# Fitting a nanobody to a greasy, charged site on a PA-phosphatase

The site on this Desulforamulus PA-phosphatase posed a mixed chemical problem. Leucines, phenylalanines and prolines offered nonpolar surface, but arginines, aspartates and histidines lay among them. A binder had to cover the greasy parts without burying charges that had no partner.

Target sequence: MSFDYHLFVQINSLAGHVHLLDVFMLAFTRWGFLLYGLALAALWFQRTRPEQRGLRRKGVLKVCFSAAIALGLNQLIGLLYFRPRPFATHEVTLLLDRSPDPSFPSDHATGASSVNASIMRVHKGWGILLTPLSLIIIFSRVYCGTHYPLDVVGGVATGLLGSHLANKLWPYMDGTADKVIALVEGFTRRSAGV

Starting nanobody: QVQLVESGGGSVQAGGSLRLSCAASGYTFSLYSIAWFRQAPGKGDERVAVIQRLTGTTNYADSVKGRFTISQDNAKNTVYLQMNSLKPEDTALYYCASYPPYFRFFEYNNWGQGTQVTVSS

Here is the predicted structure of the unmutated complex.
């Protein structure tokens, strides 16, 4: 047996034994990204001086761009390489529905790491505070039986790479970001003194 | 709701050919990747071929490279798997599935039910 599968079994064997732990892992694996969404909404709607608000709103858009780039990397990898999920080749404790998509890399791990790394660039304090959320989401994928440990490690790698690439590509998106912010501000608030 | 329906399975002698079809009913899925899988008795699922429908890009498992060809007919909303030079080890339940191109908050299932392919020596 591979080391990856052995580590999977050690983590997945915890599932199905403590009801509260199962509910906790399911809640975070299904809904943990809602907390990231709320954090981004809080940054977007935070009342502050207009110049600081513009920078924060660009930061929110940059986080979204990072996630899009990172998840795009996973789509390309999955086209070129197919790893079956643990439940497709082994008996596992599976707390979630089966899915046909590749096991590697984990989209949850990619999304969590890309968003958290990009938030850390926008607001370091919030990035540090939200790091445990990423770790819980990532661990929950193995716990719930949907991914091998290497799938989530690969997901962190594509997530961090996607965040880095988004940061490098951001100057080409800056004008588009200005248009998006102006459109949203025109809908919700427009000061006569601008 | 998208439903995927496979057809074209059957029995064939080694060296023969079959063409499988995966027809979608319901709304259009042109942005999704479509893949063919097979499950032989006592084995896990193997992805034998995939097509990214938007770009036409394809990829194949090493076990079927040069023998199988995946293609699409967007007018008929159908993806095909042409299987040539069939071997007894190709005997399996073949089914198609789709991958959405976006990050998923919700688990969902776009699986076909499968069509049996049996290759006799």
């Amino acid at each position: 047996m591979s080391f990856d599968y052995h580590l999977f079994v050690q983590i997945n064997s915890l599932a199905g034994h403590v009801h509260l732990l199962d509910v906790f892992m399911l809640a975070f694996t299904r809904w943990g990204f809602l907390l990231y969404g709320l954090a981004l909404a809080a940054l977007w709607f935070q009342r502050t001086r207009p110049e600081q608000r513009g920078l924060r709103r660009k930061g929110v858009l940059k986080v979204c761009f990072s996630a899009a780039i990172a998840l795009g990397l996973n789509q390309l990898i999955g086209l070129l390489y197919f790893r079956p999920r643990p439940f497709a080749t082994h008996e596992v404790t599976l707390l979630l529905d089966r899915s046909p998509d590749p096991s590697f890399p984990s989209d949850h791990a990619t999304g969590a790491s890309s968003v958290n790394a990009s938030i850390m660039r926008v607001h370091k304090g919030w990035g540090i505070l939200l790091t445990p959320l990423s770790l819980i989401i990532i661990f929950s994928r193995v716990y719930c039986g949907t991914h091998y440990p290497l799938d989530v490690v690969g997901g962190v790698a594509t997530g961090l790479l996607g965040s880095h690439l988004a940061n490098k590509l951001w100057p080409y998106m800056d004008g588009t970001a200005d248009k998006v912010i102006a459109l949203v501000e025109g809908f919700t608030r427009r000061s006569a003194g601008v | 709701q998208v439903q995927l329906v496979e057809s074209g399975g059957g029995s064939v002698q080694a060296g023969g050919s079959l063409r499988l079809s995966c027809a979608a009913s319901g709304y259009t899925f042109s942005l999704y990747s479509i893949a063919w899988f097979r499950q032989a008795p006592g084995k896990g699922d193997e992805r034998v071929a995939v097509i990214q429908r938007l770009t036409g890009t394809t990829n194949y498992a090493d076990s079927v490279k040069g023998r199988f060809t995946i293609s699409q007919d967007n007018a008929k909303n159908t993806v095909y798997l042409q299987m040539n030079s069939l071997k007894p080890e190709d005997t399996a339940l073949y089914y198609c599935a789709s991958y959405p191109p976006y990050f998923r908050f919700f688990e969902y299932n776009n699986w076909g039910q499968g069509t049996q392919v049996t290759v006799s020596s």

All structures here were computed, and the verdicts came from predictions rather than measured affinities. Residues are numbered sequentially along each chain, not by an antibody scheme. Each mutant was built on the working design, the best so far, and compared with it.

## Mutant 1: position 104

The change was glutamate in place of Arg104 in CDR3. The arginine formed a salt bridge with target Asp101 but sat near target Arg85. The ranking hardly moved, so arginine stayed. Glutamate paired with the target's Arg85 and Arg141 and hydrogen-bonded to its His108 and His147. Nearby target Asp101 and Asp107 may have offset those gains.

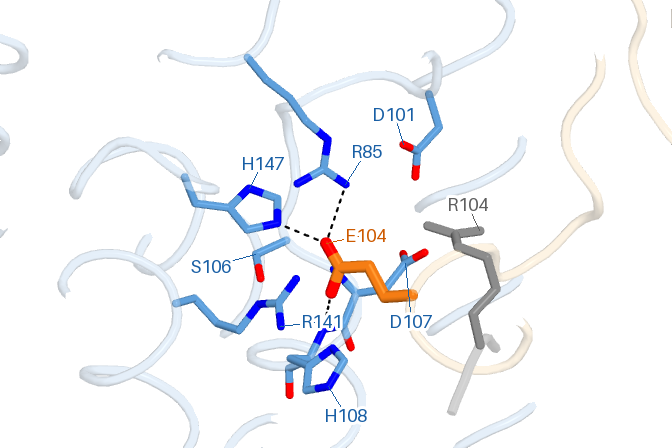
Glutamate in place of Arg104 near target Arg85, Asp101 and Arg141, with the old side chain gray, the new one orange and target residues blue. Only one of the repeated predictions is pictured each time, with dashes for its possible hydrogen bonds; the text goes by what most predictions agree on, which may be fewer bonds.

## Mutant 2: position 99

Next came tryptophan in place of Tyr99, a CDR3 residue lying against target Pro100, Asp101 and Pro102. This was a better predicted binder and became the working design. Tryptophan kept those contacts and also reached target Phe82, so its larger ring probably covered the nonpolar patch more fully.

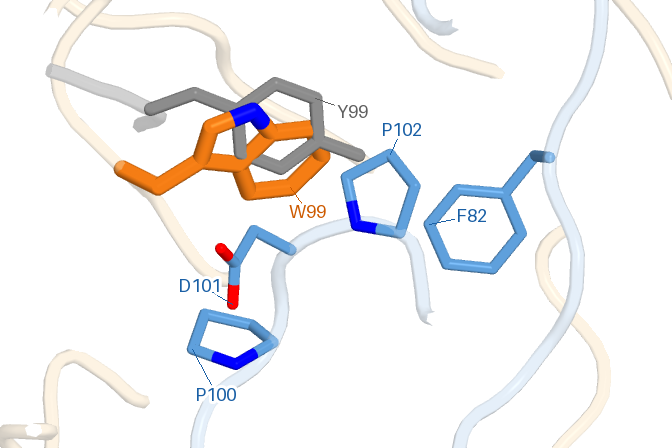
Tryptophan in place of Tyr99, with target Phe82, Pro100, Asp101 and Pro102.

## Mutant 3: position 107

Glutamine in place of CDR3's Glu107 removed a charge that paired with target Arg141 but lay near target Asp101. The glutamate also hydrogen-bonded to target Ser99. The predicted effect was neutral, and glutamate remained. Glutamine only grazed that serine, suggesting that the lost attraction and repulsion roughly balanced.

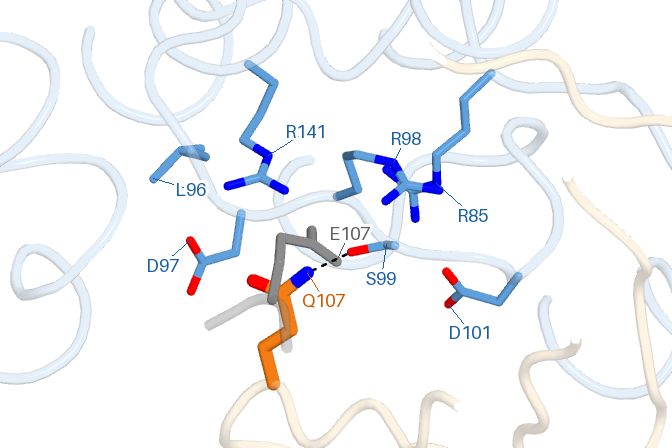
Glutamine in place of Glu107, with target Ser99, Asp101 and Arg141.

## Mutant 4: position 109

This mutant had aspartate in place of Asn109, a CDR3 residue that just brushed target Arg98. It ranked about level and was not kept. The aspartate settled against target Asp97, a like charge, and apparently found nothing useful there.

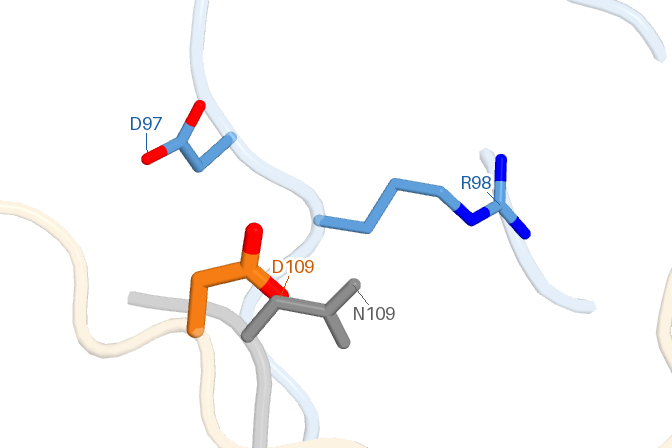
Aspartate in place of Asn109, with target Asp97 and Arg98.

## Mutant 5: position 108

Proline went in place of Tyr108 in CDR3, whose ring skimmed the target loop from Asp97 to Pro100. Predicted binding was essentially unchanged, and tyrosine stayed. Proline made no consistent target contact, so the ring had probably contributed little.

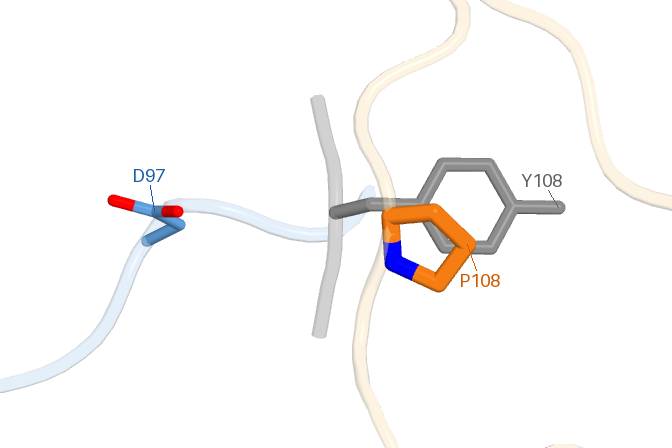
Proline in place of Tyr108, with target Asp97.

## Mutant 6: position 97

At the base of CDR3, tyrosine was put in place of Ala97, which rested against target Pro100. The mutant ranked far lower and was dropped. It could not be placed reliably on the target, plausibly because a space that fitted a methyl group could not take an aromatic ring.

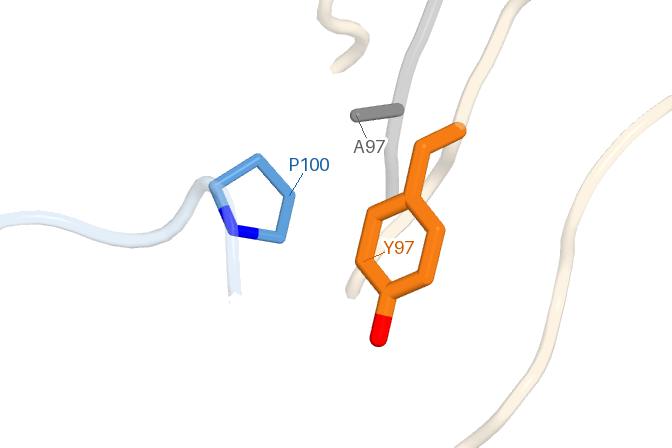
Tyrosine in place of Ala97, with target Pro100.

## Mutant 7: positions 98 and 109

CDR3 received aspartate in place of Ser98 and leucine in place of Asn109. The old residues made glancing contact with target Pro100 and Arg98, respectively. The predicted effect was strongly negative, and both changes were discarded. No dependable binding arrangement emerged, and either change could have been responsible.

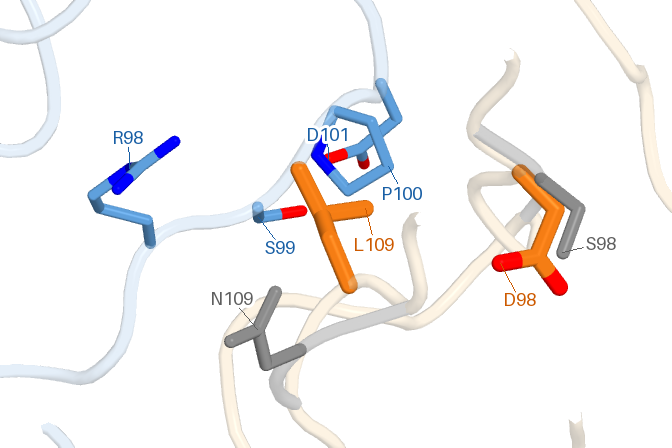
Aspartate in place of Ser98 and leucine in place of Asn109, laid onto the earlier pose beside target Arg98 to Asp101.

## Mutant 8: positions 99 and 107

This pair was isoleucine in place of Trp99 and serine in place of Glu107. The tryptophan covered target Phe82 and Pro100 to Pro102, while the glutamate engaged target Ser99 and Arg141. The result was a much poorer predicted binder and was rejected. Its position on the target was uncertain. Losing the ring was the likelier cause, since glutamine had been tolerated at binder position 107, but neither change was tested alone.

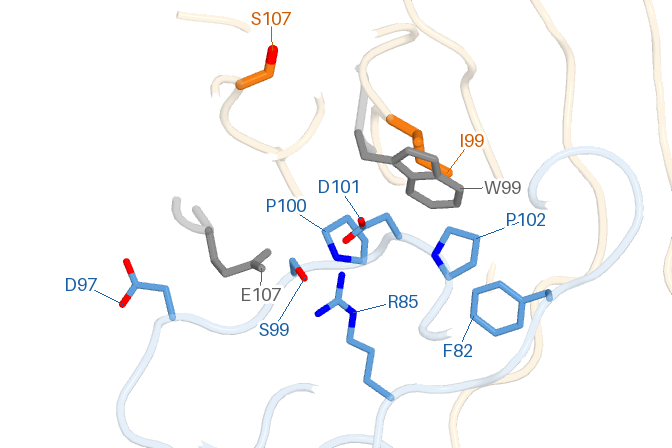
Isoleucine in place of Trp99 and serine in place of Glu107, with target Phe82, Ser99, Pro100 and Pro102.

## Mutant 9: positions 103 and 109

The CDR3 changes were serine in place of Phe103 and histidine in place of Asn109. The phenylalanine lay against target Leu71, Asp107 and His108, and the asparagine brushed target Arg98. The mutant was predicted to bind better, and both changes entered the working design.

The nanobody shifted on the site. Its Ser103 hydrogen-bonded to target Asp101, while its His109 bonded to the backbone of target Arg98 and lay against target Ser99 and Pro100. Binder Tyr102 now met target Leu71 and Gln75, and binder Arg104 lost its bridge to target Asp101. The gain probably reflected this whole rearrangement and could not be assigned to one change.

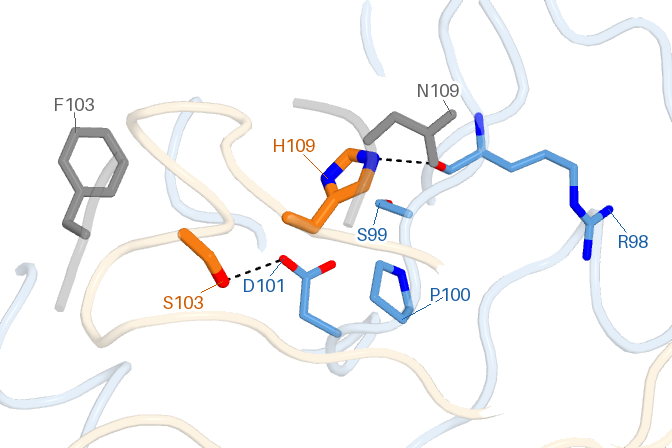
Serine in place of Phe103 and histidine in place of Asn109, with the old binder laid onto the new pose beside target Arg98 to Asp101.

## Mutant 10: position 52

In CDR2, asparagine in place of Gln52 shortened a side chain touching target Leu79. The two designs ranked alike, and glutamine was retained. Asparagine still reached the leucine, so length seemed to matter little.

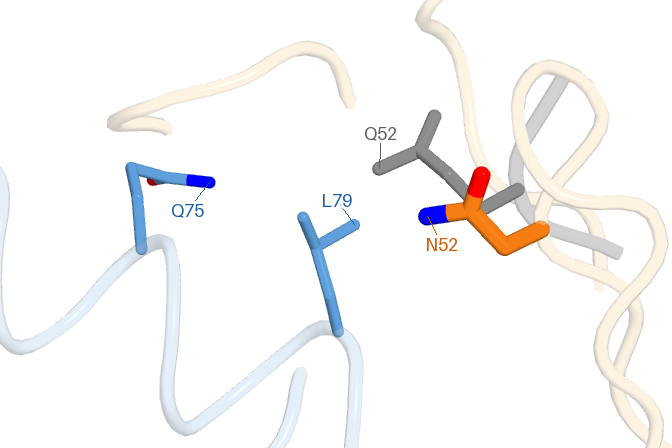
Asparagine in place of Gln52, with target Gln75 and Leu79.

## Mutant 11: position 109

Isoleucine was tried in place of His109, which bonded to the backbone of target Arg98 and touched target Ser99 and Pro100. Predicted binding was far worse, so histidine stayed. Isoleucine kept only the proline contact, and framework Asp45 and Trp111 lost contacts with target Arg98. Histidine's ability to hydrogen-bond probably helped secure this loop, which a purely nonpolar side chain could not do.

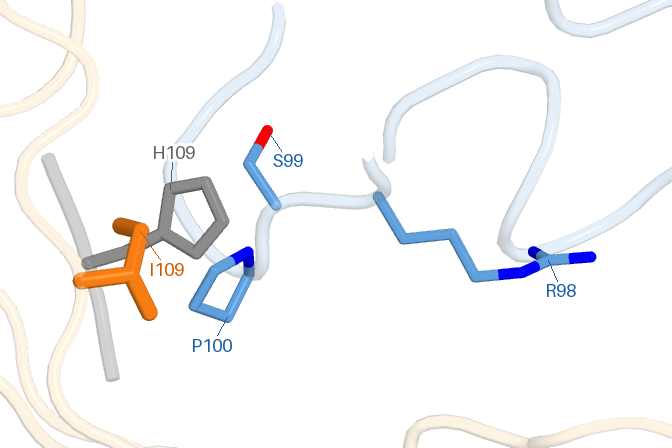
Isoleucine in place of His109, with target Arg98, Ser99 and Pro100.

## Mutant 12: position 103

The change was asparagine in place of Ser103, a hydrogen-bond partner of target Asp101. It ranked far lower and was set aside. Asparagine kept that bond, but its neighbours moved: binder Tyr102 lost its backbone bond to target Gln75, binder Phe105 left target Leu71, and binder Arg104 traded a bond to the target backbone for a bridge to target Asp107. The larger side chain seemed to disturb this particular loop arrangement.

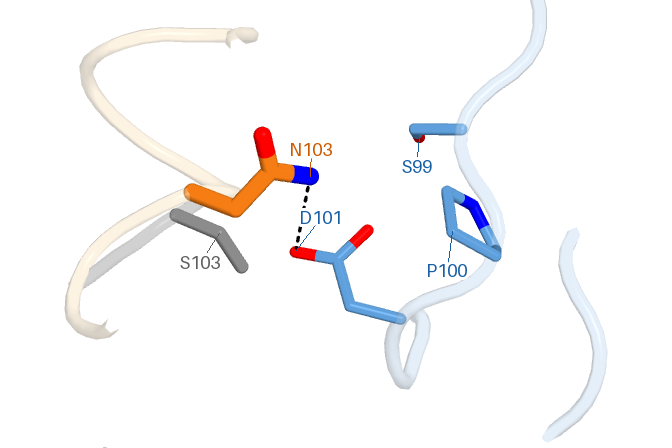
Asparagine in place of Ser103, with target Ser99, Pro100 and Asp101.

## Mutant 13: position 104

Glutamate in place of Arg104 was tried again. The arginine now bonded to the backbone of target Asn74, Phe104 and Pro105 and touched target Asp101, Pro102 and Asp107. The predicted effect was positive, and glutamate joined the working design.

It bridged to target Arg85 and Arg141 and hydrogen-bonded to the target's His108 and His147 side chains and Asp107 and His108 backbone. Binder Glu107 switched from target Arg141 to Arg30. Glutamate's contacts resembled those in mutant 1, so the difference probably lay in context: arginine no longer had a salt bridge to surrender, and the bulky binder Phe103 was gone.

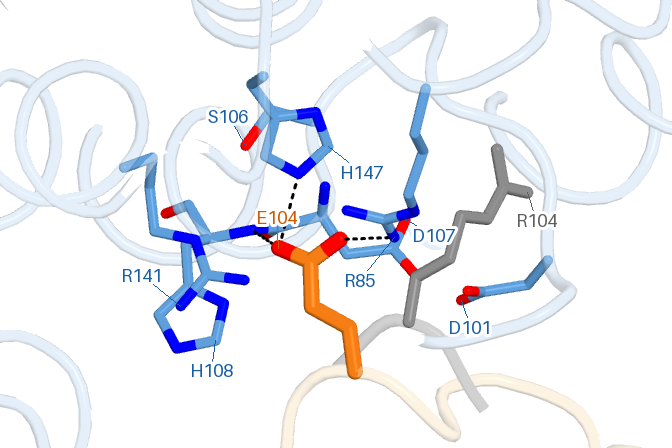
Glutamate in place of Arg104, with target Arg85, Asp107, His108, Arg141 and His147.

## Mutant 14: position 31

CDR1 received isoleucine in place of Leu31, which had no lasting target contact. It was neither a better nor a poorer predicted binder, and leucine stayed. Isoleucine also remained clear of the target.

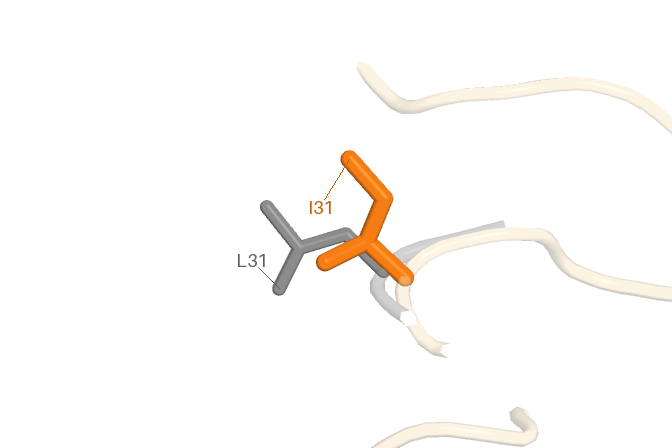
Isoleucine in place of Leu31, with no target residue close enough to draw.

## Mutant 15: position 103

Asparagine in place of Ser103 returned, now beside binder Glu104, with the serine still bonded to target Asp101. It ranked about the same, and serine was kept. Asparagine preserved the bond, while binder Glu104 gained one to target Ser106. The contrast with mutant 12 suggested that glutamate anchored the loop well enough to tolerate a larger neighbour.

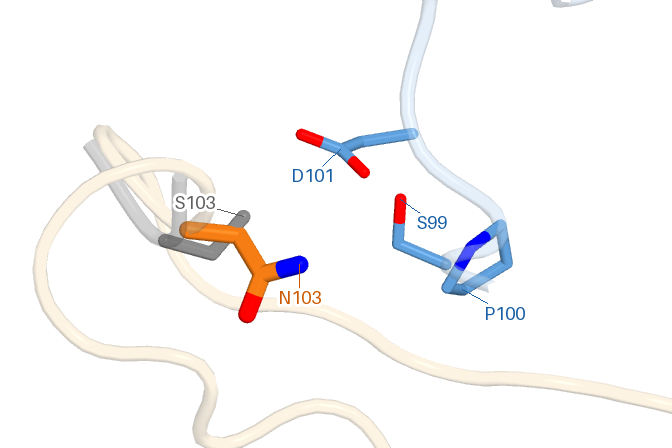
Asparagine in place of Ser103, with target Ser99, Pro100 and Asp101.

## Mutant 16: position 102

Aspartate went in place of Tyr102, the CDR3 ring lying against target Leu71 and Gln75. The mutant was predicted to bind far worse and was dropped. No trustworthy placement was found. Losing the ring and putting a negative charge by a leucine, near target Asp107, probably both hurt.

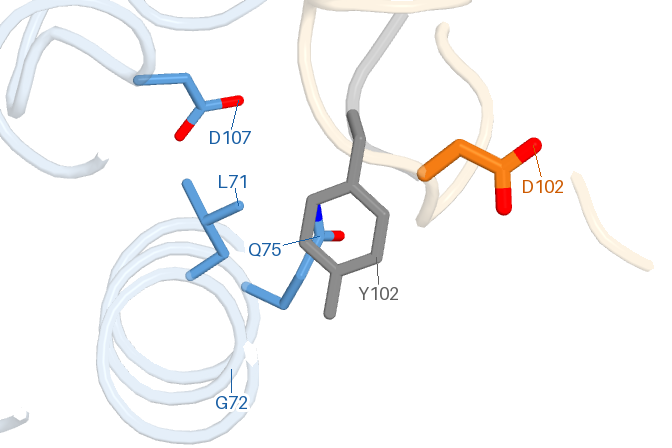
Aspartate in place of Tyr102, with target Leu71, Gly72, Gln75 and Asp107.

## Mutant 17: position 102

Serine in place of Tyr102 exchanged the same ring, on target Leu71 and Gln75, for a small neutral group. It ranked lower, and tyrosine stayed. The serine's backbone bonded to target Gln75, but the leucine contact disappeared. Set beside aspartate, this suggested that the ring mattered and that negative charge added a further penalty.

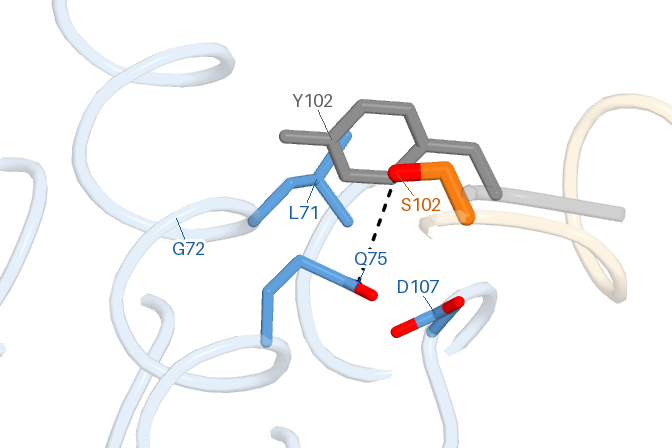
Serine in place of Tyr102, with target Leu71, Gly72, Gln75 and Asp107.

## What the predictions favored

The best design was mutant 13, carrying Trp99, Ser103, Glu104 and His109. It ranked far higher than the start, with a confidently predicted interface.

Its sequence: QVQLVESGGGSVQAGGSLRLSCAASGYTFSLYSIAWFRQAPGKGDERVAVIQRLTGTTNYADSVKGRFTISQDNAKNTVYLQMNSLKPEDTALYYCASWPPYSEFFEYHNWGQGTQVTVSS

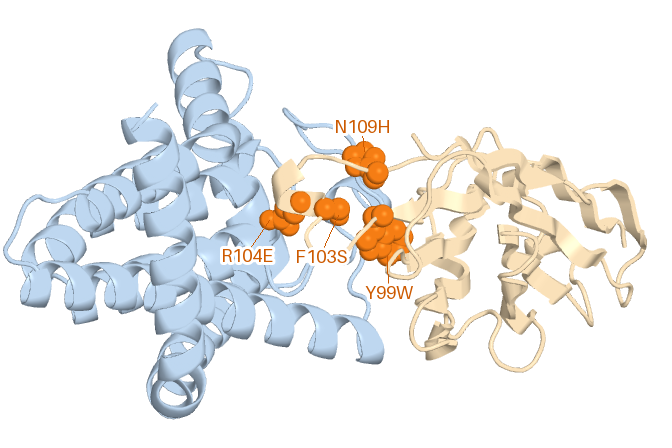
The final complex, with the target pale blue, the binder pale orange and side chains that differ from the start as orange spheres.

The predictions favored aromatic cover from CDR3: tryptophan at binder position 99 over target Phe82, Pro100 and Pro102, and tyrosine at 102 against target Leu71. Binder Phe105 and framework Phe37 and Trp111 added nonpolar contact, though they were never varied.

Among the polar contacts, they favored glutamate at binder position 104 facing target Arg85, Arg141, His108 and His147, once the loop carried Ser103 and His109. That serine suited target Asp101, and the histidine suited the backbone of target Arg98. Binder positions 31, 52, 107 and 108 tolerated the single changes tried.

The things to avoid were bulk at binder position 97, a small or acidic residue at 102, an aliphatic one at 109, and asparagine at 103 while arginine occupied 104.